The target is a eukaryotic acylphosphatase, with the sequence: MPKLVSCDFEVFGKVQGVYFRKYTEKQATVLGLRGWCKNKSTGSVIGKIEGDETRVHQMMDWLKTTGSPKSNIVKAIFSEPKAIQDFSTRNFTIRR

The starting design is a 79-residue minibinder: SLEREVEEVKERQAAFLERLAREDPEFAPHARRALSSGSAREAKRSLDAAVPLMPHMSNEAWREADEILDRIEELAERE

Here is the predicted structure of the unmutated complex.
């Protein structure tokens, strides 16, 4: 059985006004991950990813290095991925 | 009212889709399909599928797409 993990993230840079949240949703969905992301009032994007440990790490790499076409990622901060028994979300959503 | 705010975002989506069709001929079929949908939810789904395929949009278009997304999610939370 795959090991399910949860990881919180915050991405800094030019990540608002560049459709970053939608690209994040799409990428997470392609990787079979659940969770959410939202714009923070200070200019960053925060969220949570849950799923297979290997896929979560792939998503973390995408959040550090890629993002949406017009984004400019300065840095990404992640919590230590921790094992979970069940998903806390049904899919990957964009929140307000 | 919520109904008025929903109509306003539908009009904003329509204007945005028409602009995308002018700016990118390869996008025009996607924009026309979305504009013919008859509902904001259908237009939203078409926009969400199409925008990631247009990485060369202007900075203003990227910002507008992001703002429309944000507005739709806000309204969805209020139902």
């Amino acid at each position: 059985m795959p090991k399910l993990v949860s990881c919180d993230f915050e991405v800094f840079g030019k990540v608002q006004g560049v459709y970053f949240r939608k690209y994040t949703e799409k990428q997470a969905t392609v990787l079979g991950l659940r969770g959410w992301c939202k714009n923070k009032s200070t200019g960053s994007v925060i969220g949570k990813i849950e799923g297979d440990e290997t896929r979560v790490h792939q998503m973390m790499d995408w959040l550090k290095t890629t993002g949406s076409p017009k984004s400019n990622i300065v840095k990404a901060i992640f919590s230590e991925p921790k094992a979970i028994q069940d998903f806390s979300t049904r899919n990957f959503t964009i929140r307000r | 009212s919520l109904e008025r705010e929903v109509e306003e975002v539908k009009e904003r989506q329509a204007a945005f889709l028409e602009r995308l069709a002018r700016e990118d001929p390869e996008f025009a079929p996607h924009a026309r399909r979305a504009l013919s949908s008859g509902s904001a939810r259908e237009a939203k789904r078409s926009l969400d599928a199409a925008v990631p395929l247009m990485p060369h949009m202007s900075n203003e278009a990227w910002r507008e797409a992001d703002e429309i997304l944000d507005r739709i999610e806000e309204l969805a939370e209020r139902e």

The site takes in the target's loop residues G17, V18 and Y19 and the following helix, with R21, K22, Y23 and E25, along with K14, P69, K70, I94 and R96. The binder faces it with helices 3 and 4. All structures and binding effects here are computed, not measured. Substitutions are always in the binder, and each variant is made from, and compared with, the best design so far.

## Variant 1: positions 43, 44 and 69

This variant combines A to L at position 43, K to E at position 44 and L to N at position 69. In helix 3, A43 and K44 have no steady target contact, while L69 in helix 4 rests on target Y19. How would you characterise the outcome?

Predicted binding improves, and all three substitutions are kept. E44 forms a salt bridge with target K22, though it lies near the like-charged E25. N69 still meets Y19, and L43 makes no lasting contact. The new charge pair may help, but other contacts also shift, and this variant isolates no single substitution.

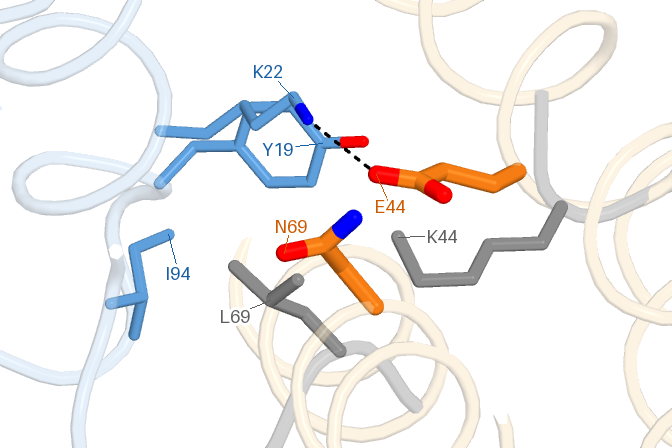
L to N at position 69 and K to E at position 44 near target Y19, K22 and I94, with old side chains gray, new ones orange and target residues blue. These views use one predicted model apiece and draw its polar contacts as dashes; a bond that most other predictions lack is treated as absent in the text.

## Variant 2: positions 62, 74 and 77

Helix 4 receives W to M at position 62, E to Y at position 74 and E to K at position 77. W62 nestles among target V18, Y19, Y23, P69 and K70, and both glutamates engage target R96. Does this variant bind more poorly?

Yes, it is predicted to bind far more poorly, and it cannot be placed reliably on the target. Losing the large ring, the acids beside R96, or both could be responsible.

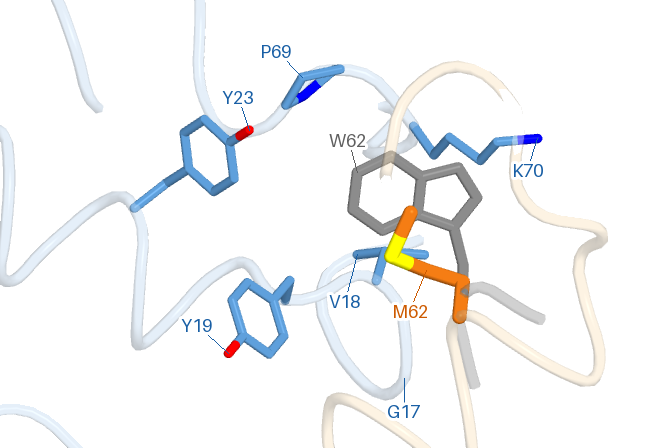
W to M at position 62, among target V18, Y19, Y23, P69 and K70.

## Variant 3: position 66

In helix 4, D66 lies against target G17 and Y19, hydrogen-bonds to the Y19 backbone and forms a salt bridge with R21. How does D to N at position 66 look for binding?

Very poor: predicted binding deteriorates sharply, with no dependable bound arrangement. Asparagine is about the same size as aspartate but neutral, which suggests that the negative charge matters here.

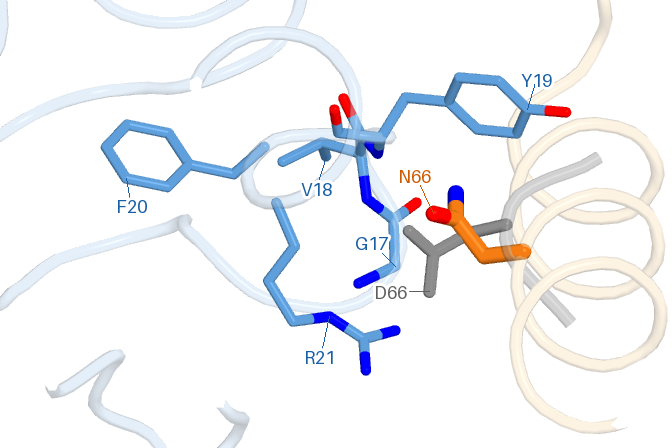
D to N at position 66, beside target G17 through R21.

## Variant 4: position 62

W62 spans the target's V18, Y19 and Y23 and its loop at P69 and K70. Is W to P at position 62 bad news for binding?

Yes, the prediction is very bad news, and the binder's placement becomes uncertain. Proline offers none of tryptophan's broad aromatic surface and may also distort helix 4.

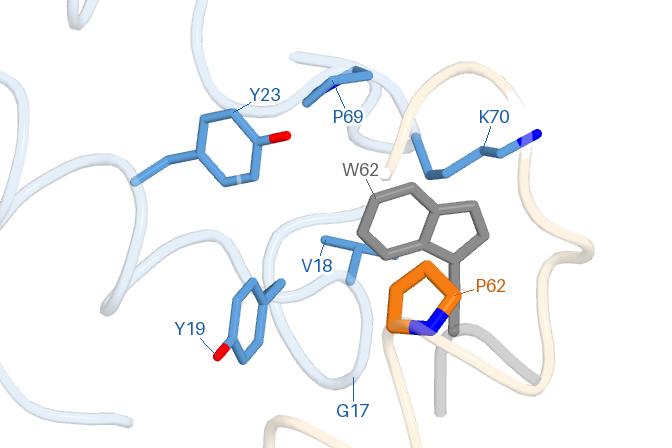
W to P at position 62, with target V18, Y19, Y23, P69 and K70.

## Variant 5: position 73

E73, in helix 4, pairs with target K22 but also sits near the negative E25. What does E to L at position 73 do to affinity?

It raises predicted affinity, and L73 is carried forward. The leucine leans on target I94. A nonpolar contact and relief from charge repulsion probably outweigh the lost salt bridge, as well as a hydrogen bond lost between binder N59 and target K14.

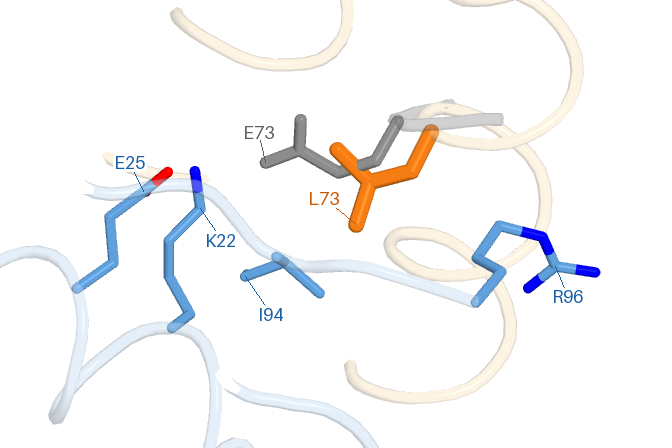
E to L at position 73, near target K22, E25, I94 and R96.

## Variant 6: position 69

N69 sits against target Y19, and N to L at position 69 restores the starting residue. What is the predicted consequence?

Improvement. L69 is kept, and it touches both Y19 and K22 of the target. Leucine likely suits the aromatic ring and lysine's hydrocarbon stem better than a polar amide does. This suggests that the gain in variant 1 comes from position 43, position 44 or both.

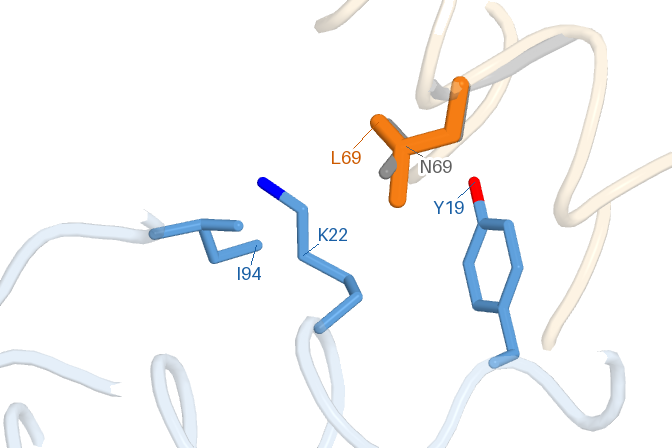
N to L at position 69, beside target Y19, K22 and I94.

## Variant 7: positions 44, 69 and 74

Here E to F at position 44 joins L to W at position 69 and E to D at position 74. E44 pairs with target K22, L69 touches target Y19 and K22, and E74 pairs with target R96. How would you describe the result?

Modelled binding is severely impaired. F44 has no steady partner, W69 meets target R21, K22 and I94 but not Y19, and D74 keeps the R96 salt bridge. The lost charge pair and the bulk at position 69 are both plausible causes.

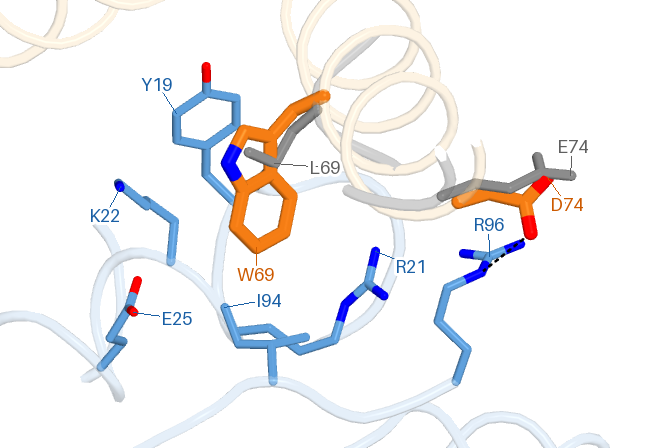
L to W at position 69 and E to D at position 74, with target Y19, R21, K22, I94 and R96.

## Variant 8: position 62

Target Y19 is among the residues that W62 covers. A colleague thinks W to F at position 62 weakens binding. Do you agree?

The prediction agrees: binding is weaker. F62 still reaches target V18, Y23, P69 and K70, but not Y19. Binder L47 and D48 also lose their hold on Y19, while V51 gains contacts nearby. The smaller ring seems to be only a partial stand-in for tryptophan.

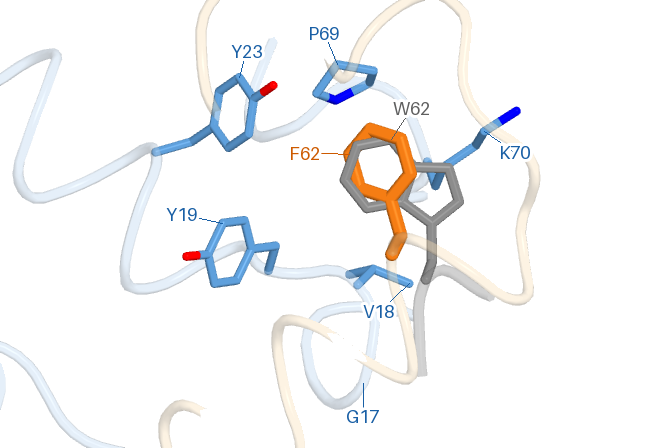
W to F at position 62, among target V18, Y19, Y23, P69 and K70.

## Variant 9: position 69

L69 fits against target Y19 and K22. How does L to Y at position 69 look?

Poor, with a large drop in predicted binding. Y69 keeps both partners and adds target I94, so the contacts alone do not explain the loss. The rigid ring may be too bulky for this spot.

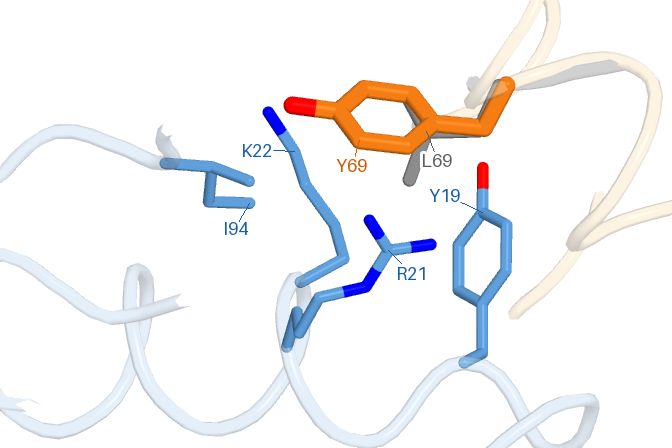
L to Y at position 69, near target Y19, R21, K22 and I94.

## Variant 10: position 74

E74 lies along target R96 and forms a salt bridge with it. Is E to G at position 74 bad news?

It is neither good nor bad: predicted binding is about the same, and E74 stays. G74 only grazes R96, so this salt bridge appears to contribute little.

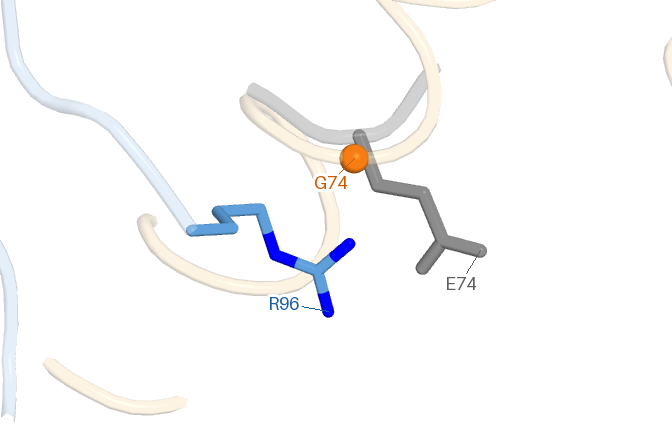
E to G at position 74, next to target R96.

## Variant 11: position 66

D66 links the backbone of target Y19 with the side chain of R21. What does D to Q at position 66 do to affinity?

It greatly reduces predicted affinity and leaves no trustworthy model of the complex. Glutamine is neutral and longer, so it probably matches neither the charge nor the spacing here.

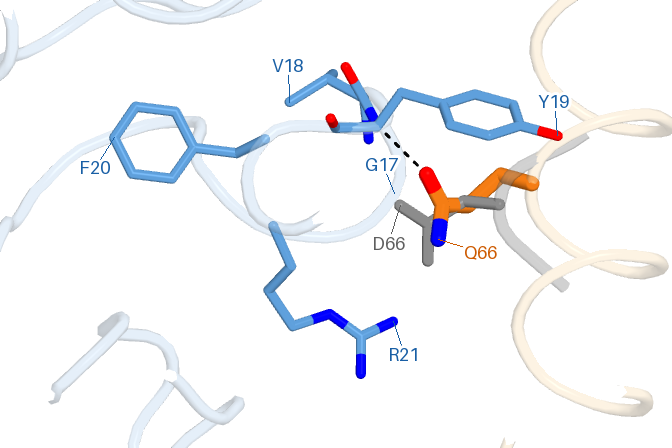
D to Q at position 66, beside target G17 through R21.

## Variant 12: positions 1, 59 and 73

This variant has S to R at position 1, N to D at position 59 and L to E at position 73. The terminal S1 has no steady contact, N59 in helix 4 brushes target K14 and K70, and L73 rests on target I94. Which word sums up the predicted effect?

Decline, and a steep one. R1 finds no partner, D59 gains salt bridges with target K14 and K70, and E73 only skims target K22, I94 and R96. Variant 5 suggests that losing L73 accounts for at least part of the fall.

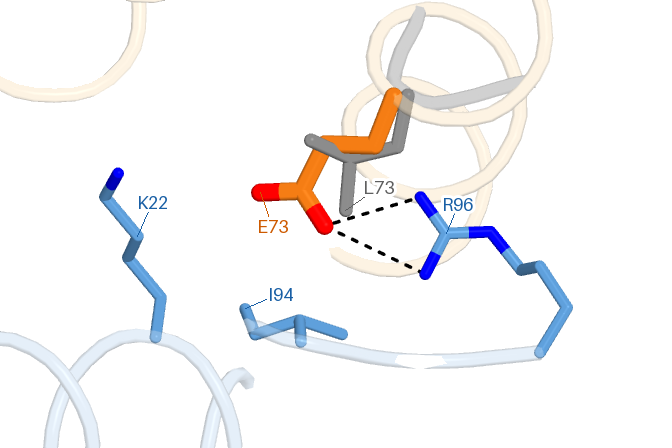
L to E at position 73, near target K22, I94 and R96.

## Variant 13: position 55

P55, in helix 3, sits against target P69. How would you characterise the outcome of P to V at position 55?

Predicted binding improves, and V55 is carried forward. It touches target P69 and K70 only lightly, and binder W62 loses contact with target Y23, so the contacts do not account for the gain. Removing proline may let the end of the helix settle more favorably.

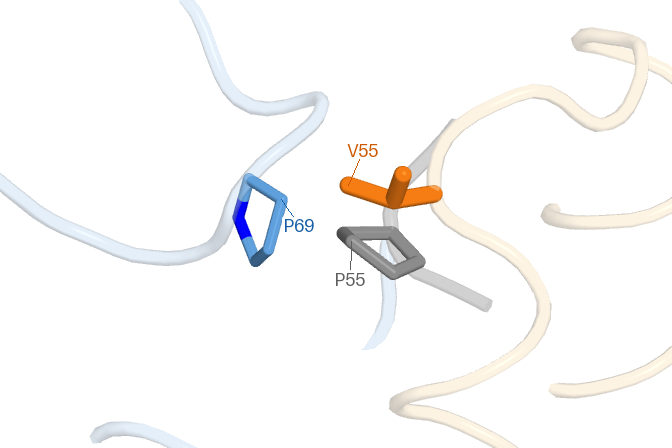
P to V at position 55, next to target P69.

## Variant 14: position 69

L69 reaches both Y19 and K22 on the target. Is it true that L to A at position 69 gives a poorer binder?

Yes, computed binding is much weaker. A69 retains Y19 but loses K22, and its methyl group probably leaves a gap in the interface.

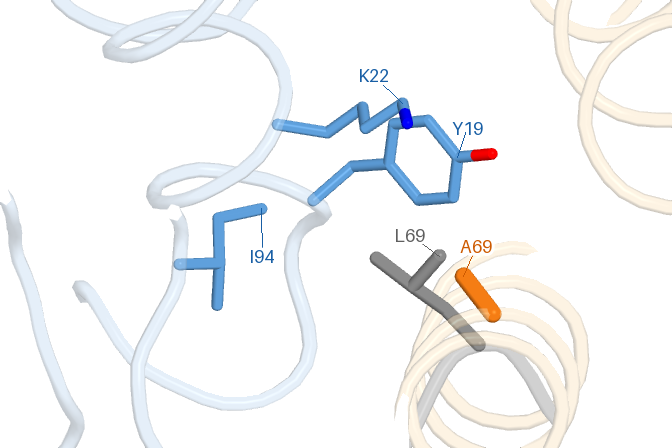
L to A at position 69, with target Y19, K22 and I94.

## Variant 15: position 73

L73 makes a nonpolar contact with target I94. How does L to K at position 73 look for binding?

Unpromising: predicted binding deteriorates. K73 still touches I94 and gains a salt bridge with target E25, but it approaches the positive K22. Either charge at this position can meet a like charge, which may be why leucine outranks both lysine and glutamate.

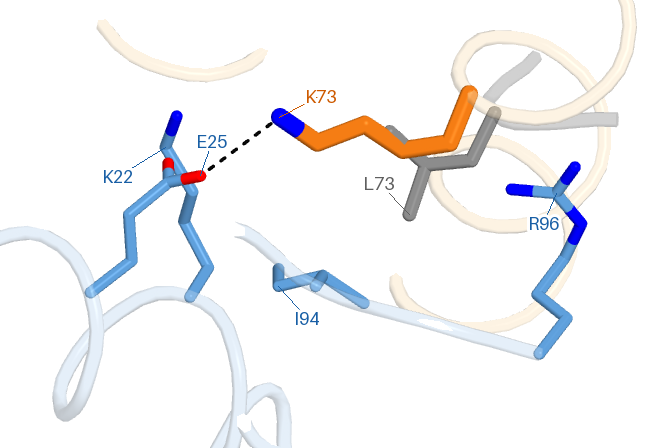
L to K at position 73, near target K22, E25, I94 and R96.

## Variant 16: position 66

In the best design so far, D66 hydrogen-bonds to the backbone of target V18 and Y19 and pairs with R21. Is D to Y at position 66 bad news?

Yes, predicted binding falls a long way, and no convincing placement emerges. Tyrosine lacks the charge and is probably too large to tuck against this loop.

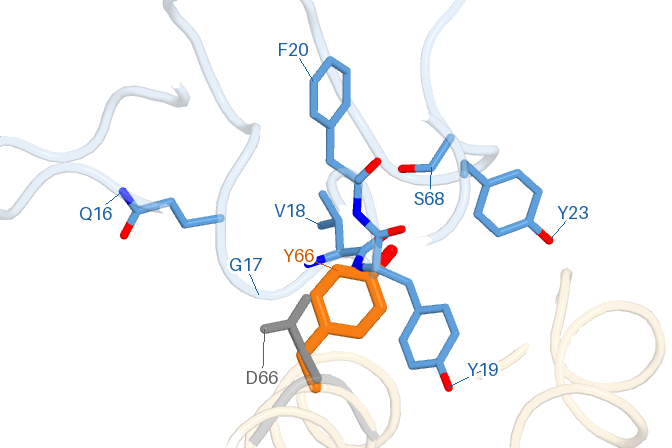
D to Y at position 66, overlaid on the earlier design's pose, near target G17, V18, Y19, F20 and Y23.

## Variant 17: position 69

L69 lies against target Y19 and K22. What does L to D at position 69 do to affinity?

It sharply lowers expected affinity. D69 keeps Y19 and forms a salt bridge with K22, while binder L47 loses its Y19 contact. The charge pair probably cannot repay the cost of partly burying an acid where leucine fits.

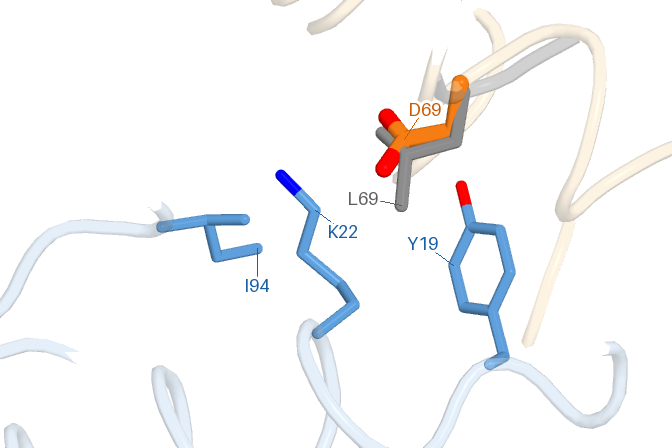
L to D at position 69, beside target Y19, K22 and I94.

## Variant 18: positions 66, 69 and 74

D to I at position 66 comes with L to Y at position 69 and E to Q at position 74. On the target, D66 holds the G17 to Y19 loop and R21, L69 meets Y19 and K22, and E74 pairs with R96. What is the predicted consequence?

Collapse. The variant has no reliable bound position. That fits the large losses from other substitutions of D66 and from Y69 alone, though the shares cannot be separated here.

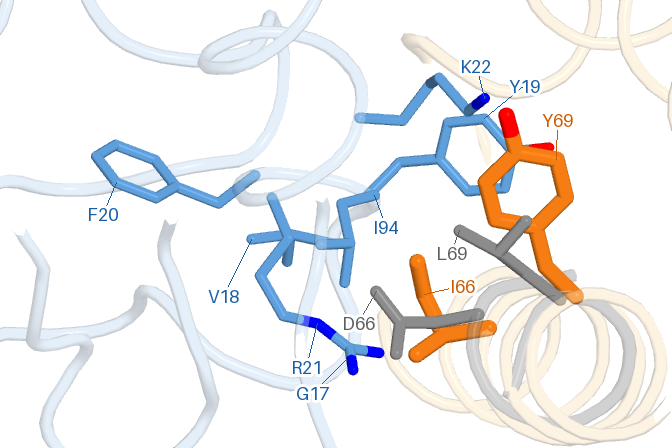
D to I at position 66 and L to Y at position 69, overlaid on the earlier design's pose, with target G17 through K22 and I94.

## Variant 19: position 48

D48, in helix 3, hydrogen-bonds to target Y19 and lies against K22 in a salt bridge. How would you describe the outcome of D to E at position 48?

Predicted binding is impaired. E48 pairs with target K26 instead, and binder L47 loses contact with Y19. The extra methylene seems to carry the acid away from its former partners.

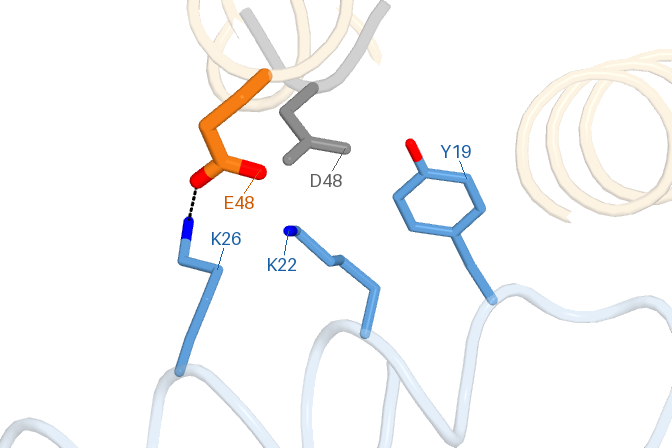
D to E at position 48, near target Y19, K22 and K26.

## The best design and what the target wants

Variant 13 ranks highest overall, with the sequence: SLEREVEEVKERQAAFLERLAREDPEFAPHARRALSSGSARELERSLDAAVPLMVHMSNEAWREADEILDRILELAERE

It differs from the start by L43, E44, V55 and L73. It is predicted to bind far better than the starting design, and its interface is modelled with confidence.

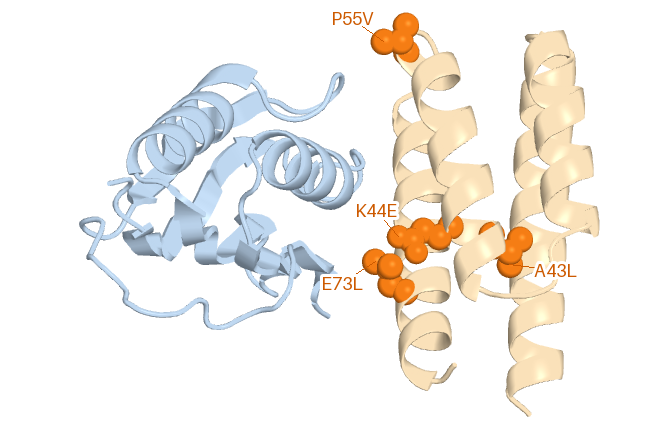
The whole final complex, with the target pale blue, the binder pale orange and side chains that differ from the start as orange spheres.

The predictions favor a binder that surrounds target Y19, using L47, D48 and V51 from helix 3 and W62, A65, D66 and L69 from helix 4. They favor tryptophan's broad ring at position 62 and a medium-sized nonpolar leucine at position 69. Short acids are preferred at position 66, for the target's loop backbone and R21, and at position 48, for its Y19 and K22.

Around this core, the predictions prefer leucine at position 73 against target I94, and valine over proline at position 55. E44 pairs with target K22, though neither it nor L43 is tested alone, and position 74 tolerates losing its side chain.

They argue against replacing D66, even with asparagine, shrinking W62, lengthening D48, placing a charge at position 73, or putting a tiny, aromatic or acidic residue at position 69. Extra salt bridges are no guarantee of stronger predicted binding, particularly when they replace a well-fitted nonpolar side chain.